The target was a pyridoxamine 5'-phosphate oxidase family protein.

Target sequence: MSRPARSPSDRSPSRSRPRRRSSAGASWVARVRVRLIEEGDSMDPKDLGTTAKEIIDANLYMVLGTADEKGLPWATPVYFAVSDDYREFFWVSSPEATHSRNIAARPQIGIVIFNSQVPIGTGQGVYMPAVAEEVADAGLEQALAIYSQRSLAHGGTVFTEEEVRDADPLHMYRATASGHSMLAKDGLPDHRIVVDLGG

Starting minibinder sequence: MTPIEQFFVFAEEFEATDSEEEKAEIEEEIVSIFADTVPPSNPGMTRAEVRKKVKAALKAFELGGLEDADAALRSVLGQ

Predicted structure:
Amino acid sequence: MSRPARSPSDRSPSRSRPRRRSSAGASWVARVRVRLIEEGDSMDPKDLGTTAKEIIDANLYMVLGTADEKGLPWATPVYFAVSDDYREFFWVSSPEATHSRNIAARPQIGIVIFNSQVPIGTGQGVYMPAVAEEVADAGLEQALAIYSQRSLAHGGTVFTEEEVRDADPLHMYRATASGHSMLAKDGLPDHRIVVDLGG
Amino acid sequence: MTPIEQFFVFAEEFEATDSEEEKAEIEEEIVSIFADTVPPSNPGMTRAEVRKKVKAALKAFELGGLEDADAALRSVLGQ
Repeated sequence: MSRPARSPSDRSPSRSRPRRRSSAGASWVARVRVRLIEEGDSMDPKDLGTTAKEIIDANLYMVLGTADEKGLPWATPVYFAVSDDYREFFWVSSPEATHSRNIAARPQIGIVIFNSQVPIGTGQGVYMPAVAEEVADAGLEQALAIYSQRSLAHGGTVFTEEEVRDADPLHMYRATASGHSMLAKDGLPDHRIVVDLGG
Repeated sequence: MTPIEQFFVFAEEFEATDSEEEKAEIEEEIVSIFADTVPPSNPGMTRAEVRKKVKAALKAFELGGLEDADAALRSVLGQ
């Protein structure tokens, strides 16, 4: 039984050395190296960066991974807005909610945004380590400008400054991402590729 | 039903109607439930403050922030 077709492979040469496979007696090492080079064909970091932006732009909610002072994990989805450079993420929450109390105790969080309603095997997500904090009253004008723009574009709720000041029941929060990554779609086990979204 | 359980029933009706008059009536019912439930030990929780927290909870609910709505309302009850 012969099946000639093999999965797509191509031989991108960030390591453009397919010719390590000289015609003269290439070793198994050279043959493995050619296969490793082949996996860089059409998914350069620029294309993944565009995909990451599309994922962030298409999703209304992000998942916050927080932990309390003892490290007990907590995961919460929040409706969010993002800055134009994709580095700052804004949401409105009660400071009394578990995720908000966790952030006050441990501001380092993880964020994931992903398309969950897709065929199995085609899923993609954007992973972002971040530092979260409340937006002080002095910073609300800028934060609300970003938040309102996204809410209006997506039919979400708009807040006034009077609704999210420090004395109010809900507060504005901001997470600053230190980077963005995506899983590679090269068929290999879990490895993440850092992507540059600009800004 | 607890006041918080009643809130979530009323909040669903609040979101389901396009009538601003009905929204105002639903909001007022929620405010009345919570104002009647403020413990005597929390006398600074006036009806105006209850309304402020109820409005915030309804906005949080609209965004799918059920934990945020719950947290805001529990502060009225001293919980």

Nothing here was measured; the structures and the effects on binding are all computed predictions.

The first variant carried A60M, in helix 3 of the binder, and was predicted to be far stickier toward the target. The alanine had only grazed target L170, whereas the methionine lay against both L170 and V92. The longer nonpolar side chain probably filled a hydrophobic space that a methyl group could not. Binder K52 lost its packing against target D168, evidently a tolerable cost, and this variant became the parent sequence.

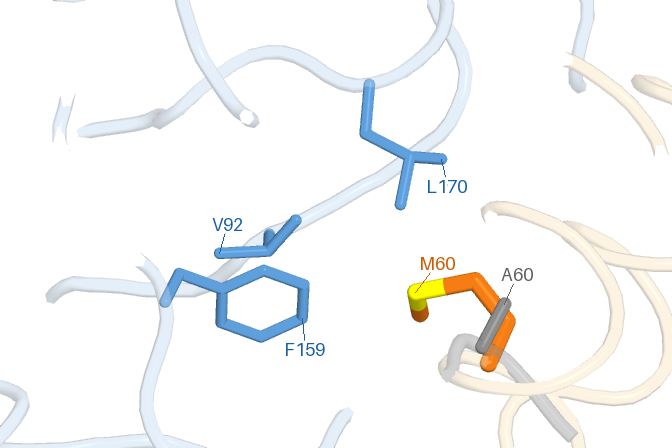
A60M is shown with target V92, F159 and L170, with the old side chain in gray, the new one in orange and the target residues in blue. These views use one predicted model apiece and draw its polar contacts as dashes; a bond that most other predictions lack is treated as absent in the text.

K59H, one position earlier, left the modelled hold on the target about as it was. The lysine had packed against target T157 and F159, hydrogen bonded to the V158 backbone and formed a salt bridge with E163. Histidine kept the F159 contact and made a hydrogen bond to T157, while binder E62 and L63 lost their contacts with that threonine. The new bond may have offset the losses, but the parent sequence kept K59.

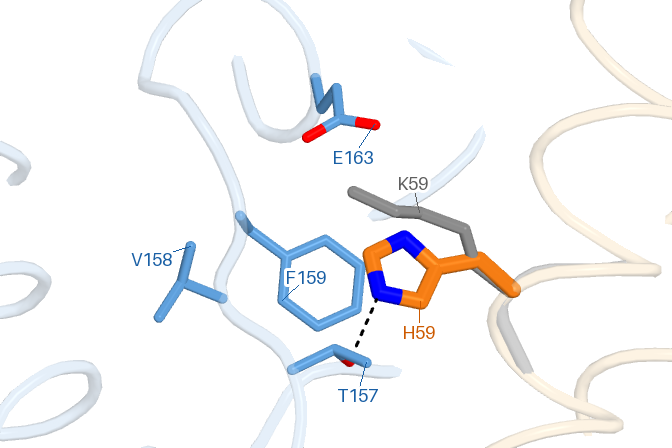
K59H is shown with target T157, V158, F159 and E163.

The sequence containing S19D was predicted to bind about as tightly as the parent sequence. Neither serine nor aspartate in this binder loop made a lasting contact with the target, which presumably explains why the added charge mattered so little. The replacement was not carried forward.

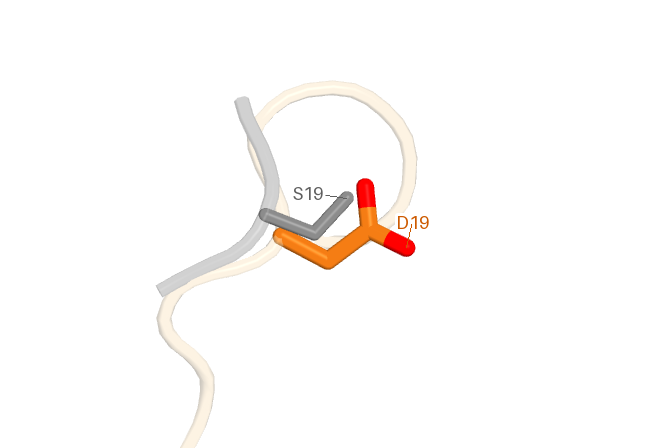
S19D is shown with no target residue close enough to draw.

K59N, back in helix 3, gave a much weaker predicted binder. Asparagine still rested against target F159 but gave up the T157 packing, the bond to the V158 backbone and the E163 salt bridge. Histidine had also lost the latter two without a clear penalty, so the salt bridge alone seemed an unlikely explanation. More plausibly, the position needed some polar contact with this stretch of the target, which lysine and histidine supplied and asparagine did not.

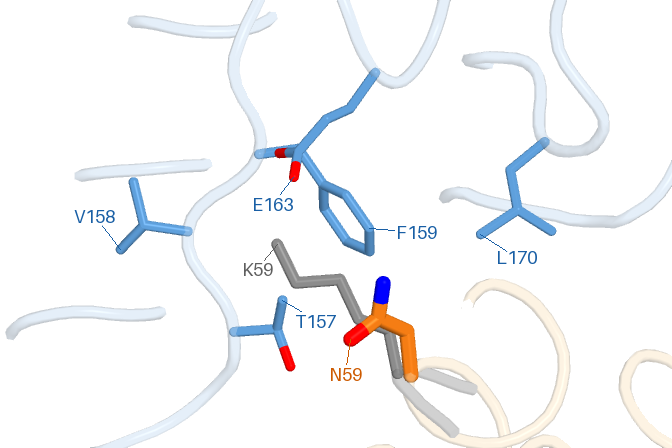
K59N is shown with target T157, V158, F159, E163 and L170.

D68M, in helix 4, was a replacement that sharply reduced computed affinity. The aspartate had packed against target S93 and hydrogen bonded to both S93 and the backbone of S94. Methionine has no comparable hydrogen-bonding group, which was the likely problem, although the variant could not be placed on the target reliably enough to read its contacts.

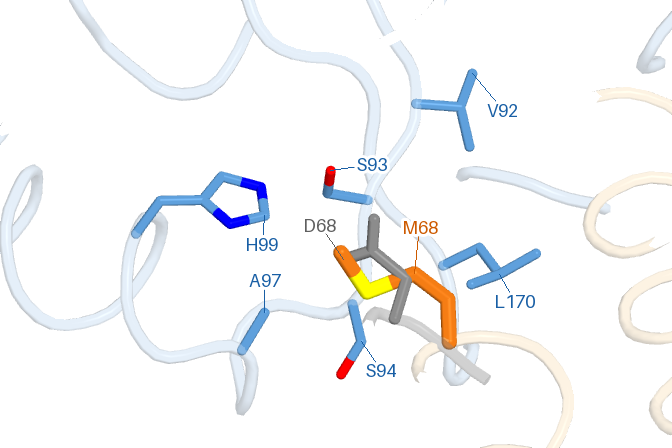
D68M is shown with target V92, S93, S94, A97, H99 and L170.

With E67W in the sequence, predicted affinity was much lower. This helix 4 glutamate had hydrogen bonded to T76 on a target strand, and the tryptophan leaned against target W74 instead. Contact between two aromatic side chains was apparently a poor exchange for the polar bond, and E67 stayed.

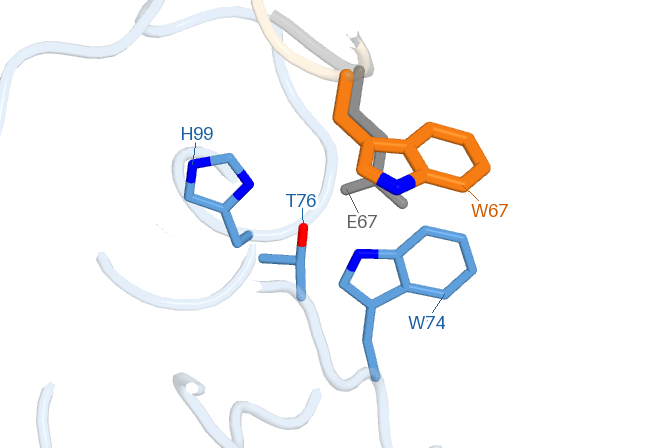
E67W is shown with target W74, T76 and H99.

D68L made the binder far less sticky in the prediction. Leucine is branched like aspartate and not much larger, but it cannot make the hydrogen bonds to target S93 and the S94 backbone. No trustworthy arrangement of the complex emerged, suggesting that a similar shape was not enough here.

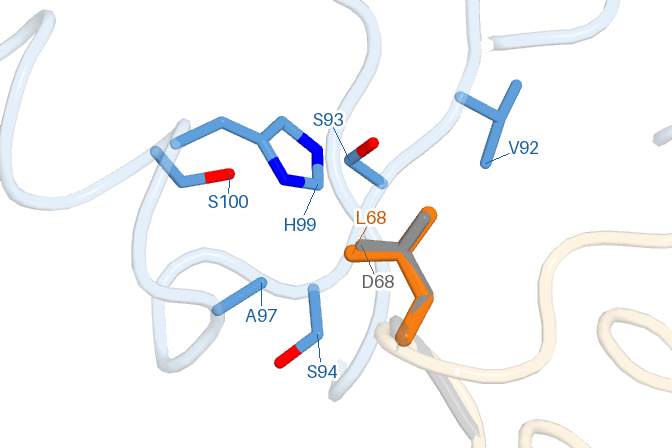
D68L, laid onto the pose of the parent sequence, is shown with target V92, S93, S94, A97, H99 and S100.

D68R left the computed grip on the target much looser than that of the parent sequence. A long, positively charged hydrogen-bond donor took the place of the short acceptor that had engaged target S93 and S94. The binding mode was again uncertain, so the effects of bulk, charge and lost bonds could not be separated.

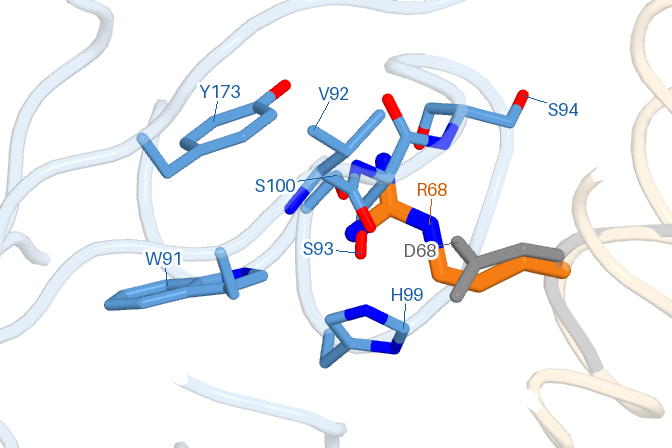
D68R, superimposed on the pose of the parent sequence, is shown with target W91, V92, S93, S94, H99, S100 and Y173.

The variant containing A72R, a turn further along helix 4, was expected to bind far more loosely. The alanine had only brushed target S94, and with arginine the binder had no well-defined position on the target. There may have been too little room for a large charged side chain, but no reliable contacts were available to confirm that.

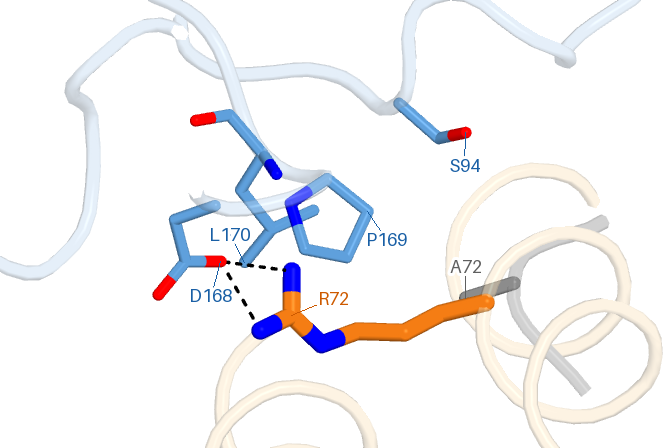
A72R is shown with target S94, D168, P169 and L170.

K52I, in helix 3, left the design a much weaker binder as modelled. Both lysine and isoleucine packed against target P169, so the immediate contacts did not explain the drop. Lysine had formed a salt bridge with target D168 in the starting design, and removing a positive charge near that aspartate may have contributed.

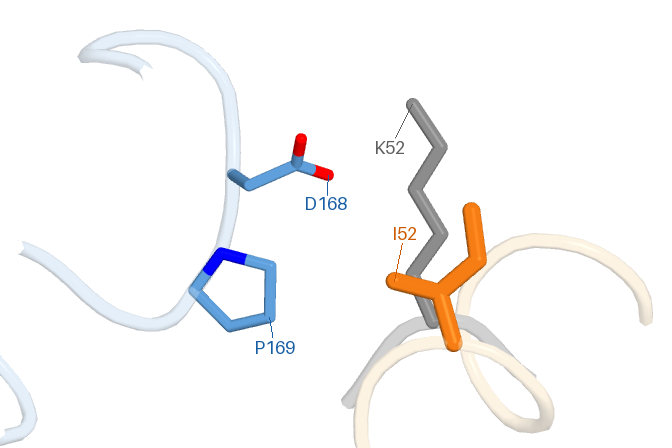
K52I is shown with target D168 and P169.

The helix 4 replacement A71Q lowered predicted affinity by a large margin. Alanine had sat against target E96 and A97, whereas glutamine touched S94 and E96. Binder E67 exchanged its bond to target T76 for contacts with A97 and T98, and binder K52 and A56 both came away from target P169. Changes on both helices suggested that the larger side chain had shifted the seating of the whole binder.

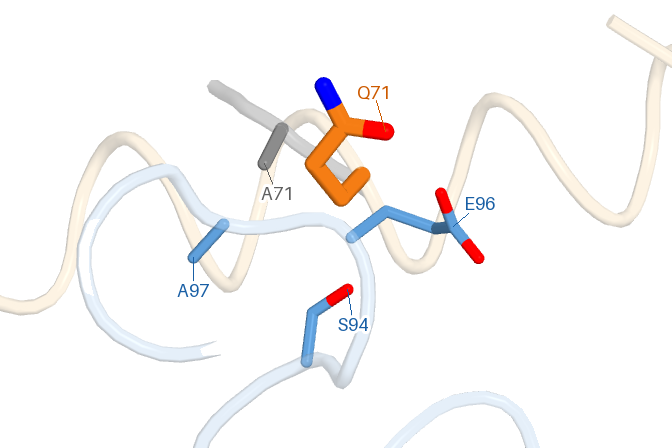
A71Q is shown with target S94, E96 and A97.

Once D68A was introduced, computed affinity fell steeply. Alanine still packed against target S93 but made neither of the aspartate's hydrogen bonds. Elsewhere, binder E67 gained a hydrogen bond to target W74, and binder E62 went from hydrogen bonding with target T157 to packing against it. Since even a small side chain fared badly, the missing bonds seemed a better explanation at position 68 than crowding alone.

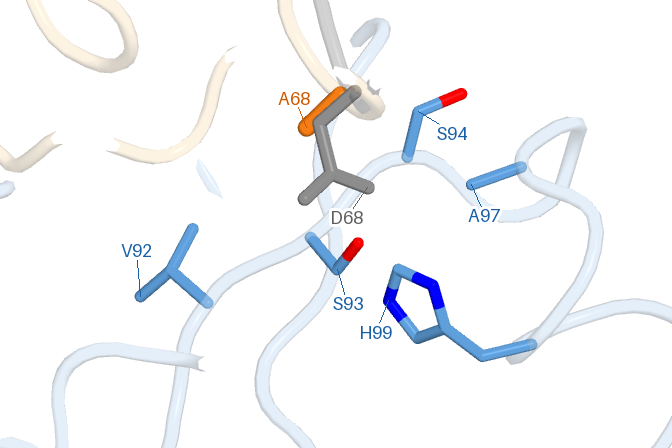
D68A is shown with target V92, S93, S94, A97 and H99.

D68Q was predicted to make the binder cling far less well. Glutamine can hydrogen bond, but it is neutral and one methylene longer than aspartate, and it yielded no dependable model of the complex. Together with the other replacements here, this suggested that target S93 and S94 needed the particular reach and charge of aspartate. The parent sequence still carried only A60M.

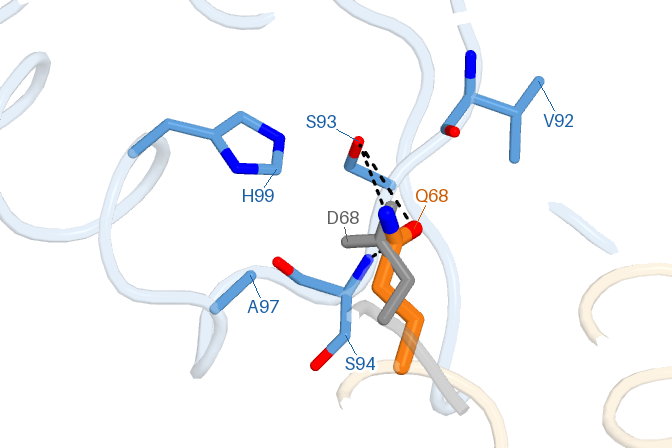
D68Q is shown with target V92, S93, S94, A97 and H99.

K53Y, in helix 3, left the predicted hold on the target much tighter. Tyrosine packed against target P169, as lysine had, and the only other change was that binder E62 traded its hydrogen bond to target T157 for packing. The contact partners alone did not explain the gain, but aromatic rings often stack favorably on proline, and tyrosine may have covered P169 better than a flexible lysine could. K53Y joined A60M in the parent sequence.

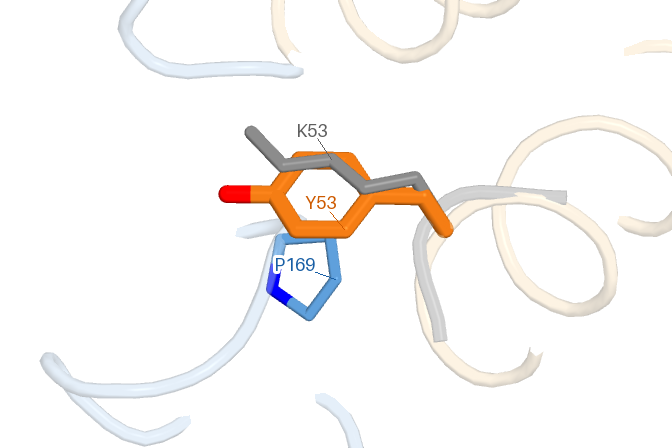
K53Y is shown with target P169.

The sequence containing S32D bound, in the prediction, about as tightly as this new parent sequence. The position lay in helix 2 of the binder, and neither side chain engaged the target in any sustained way. Serine was retained.

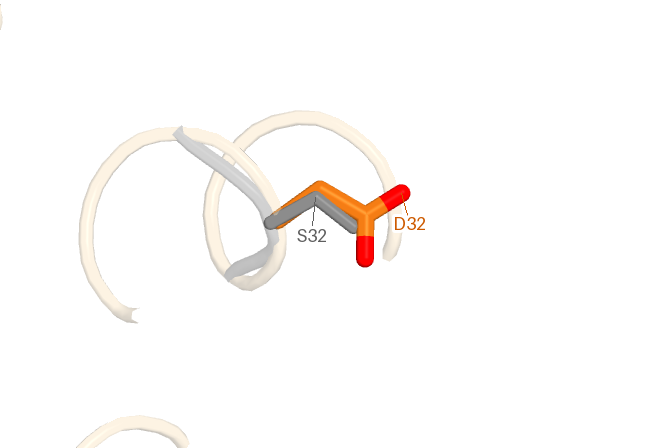
S32D is shown with no target residue near enough to include.

Y53L produced a far weaker predicted binder than the parent sequence. Leucine still touched target P169, while binder E62 lost its packing against target T157. Lysine, tyrosine and leucine had all reached the proline, so the advantage of tyrosine probably came from its flat ring rather than from contact or hydrophobicity as such. Y53 was kept.

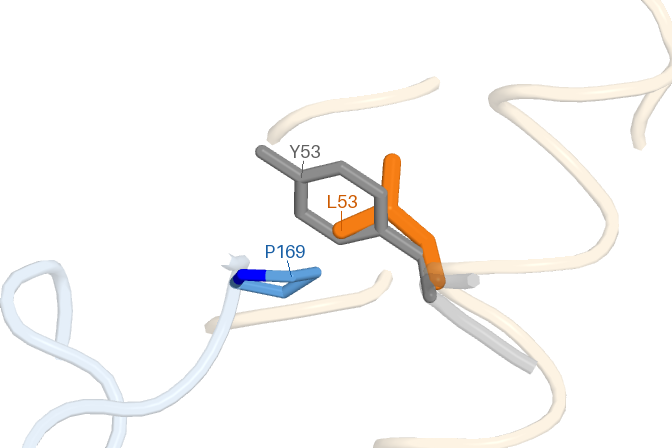
Y53L is shown with target P169.

The best design overall carried A60M and K53Y. Its interface was modelled with confidence, and it was predicted to bind far better than the starting design.

Final sequence: MTPIEQFFVFAEEFEATDSEEEKAEIEEEIVSIFADTVPPSNPGMTRAEVRKYVKAALKMFELGGLEDADAALRSVLGQ

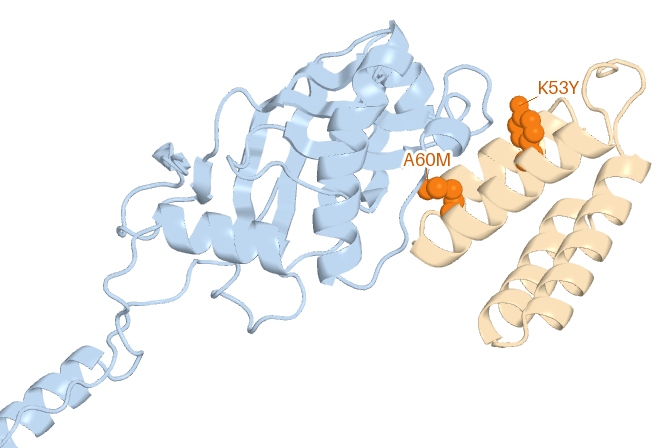
The whole final complex is shown with the target in pale blue, the binder in pale orange and the side chains that differ from the start as orange spheres.

Taken together, the predictions favored an interface carried by binder helices 3 and 4. On helix 3, they preferred a long nonpolar methionine at position 60 against target V92 and L170, and an aromatic tyrosine at 53 against target P169. Lysine suited position 52, where it formed a salt bridge with target D168 in the final complex, and position 59 did best with a side chain that made a polar contact, either lysine or histidine. Binder A56 lay against target P169 and L170, and binder E62 against target T157, while binder L63 packed against target Y79, T157 and F159 and bonded through its backbone to Y61. Those three positions were never varied, so their preferences remained untested.

On helix 4, the predictions favored aspartate at 68 for hydrogen bonds to target S93 and the S94 backbone, glutamate at 67 for bonds to target T76 and W74, and small alanines at 71 and 72. They argued against replacing either acidic residue, enlarging either alanine, or placing isoleucine at 52, leucine at 53 or asparagine at 59. Adding negative charge away from the interface, at 19 or 32, brought no predicted benefit.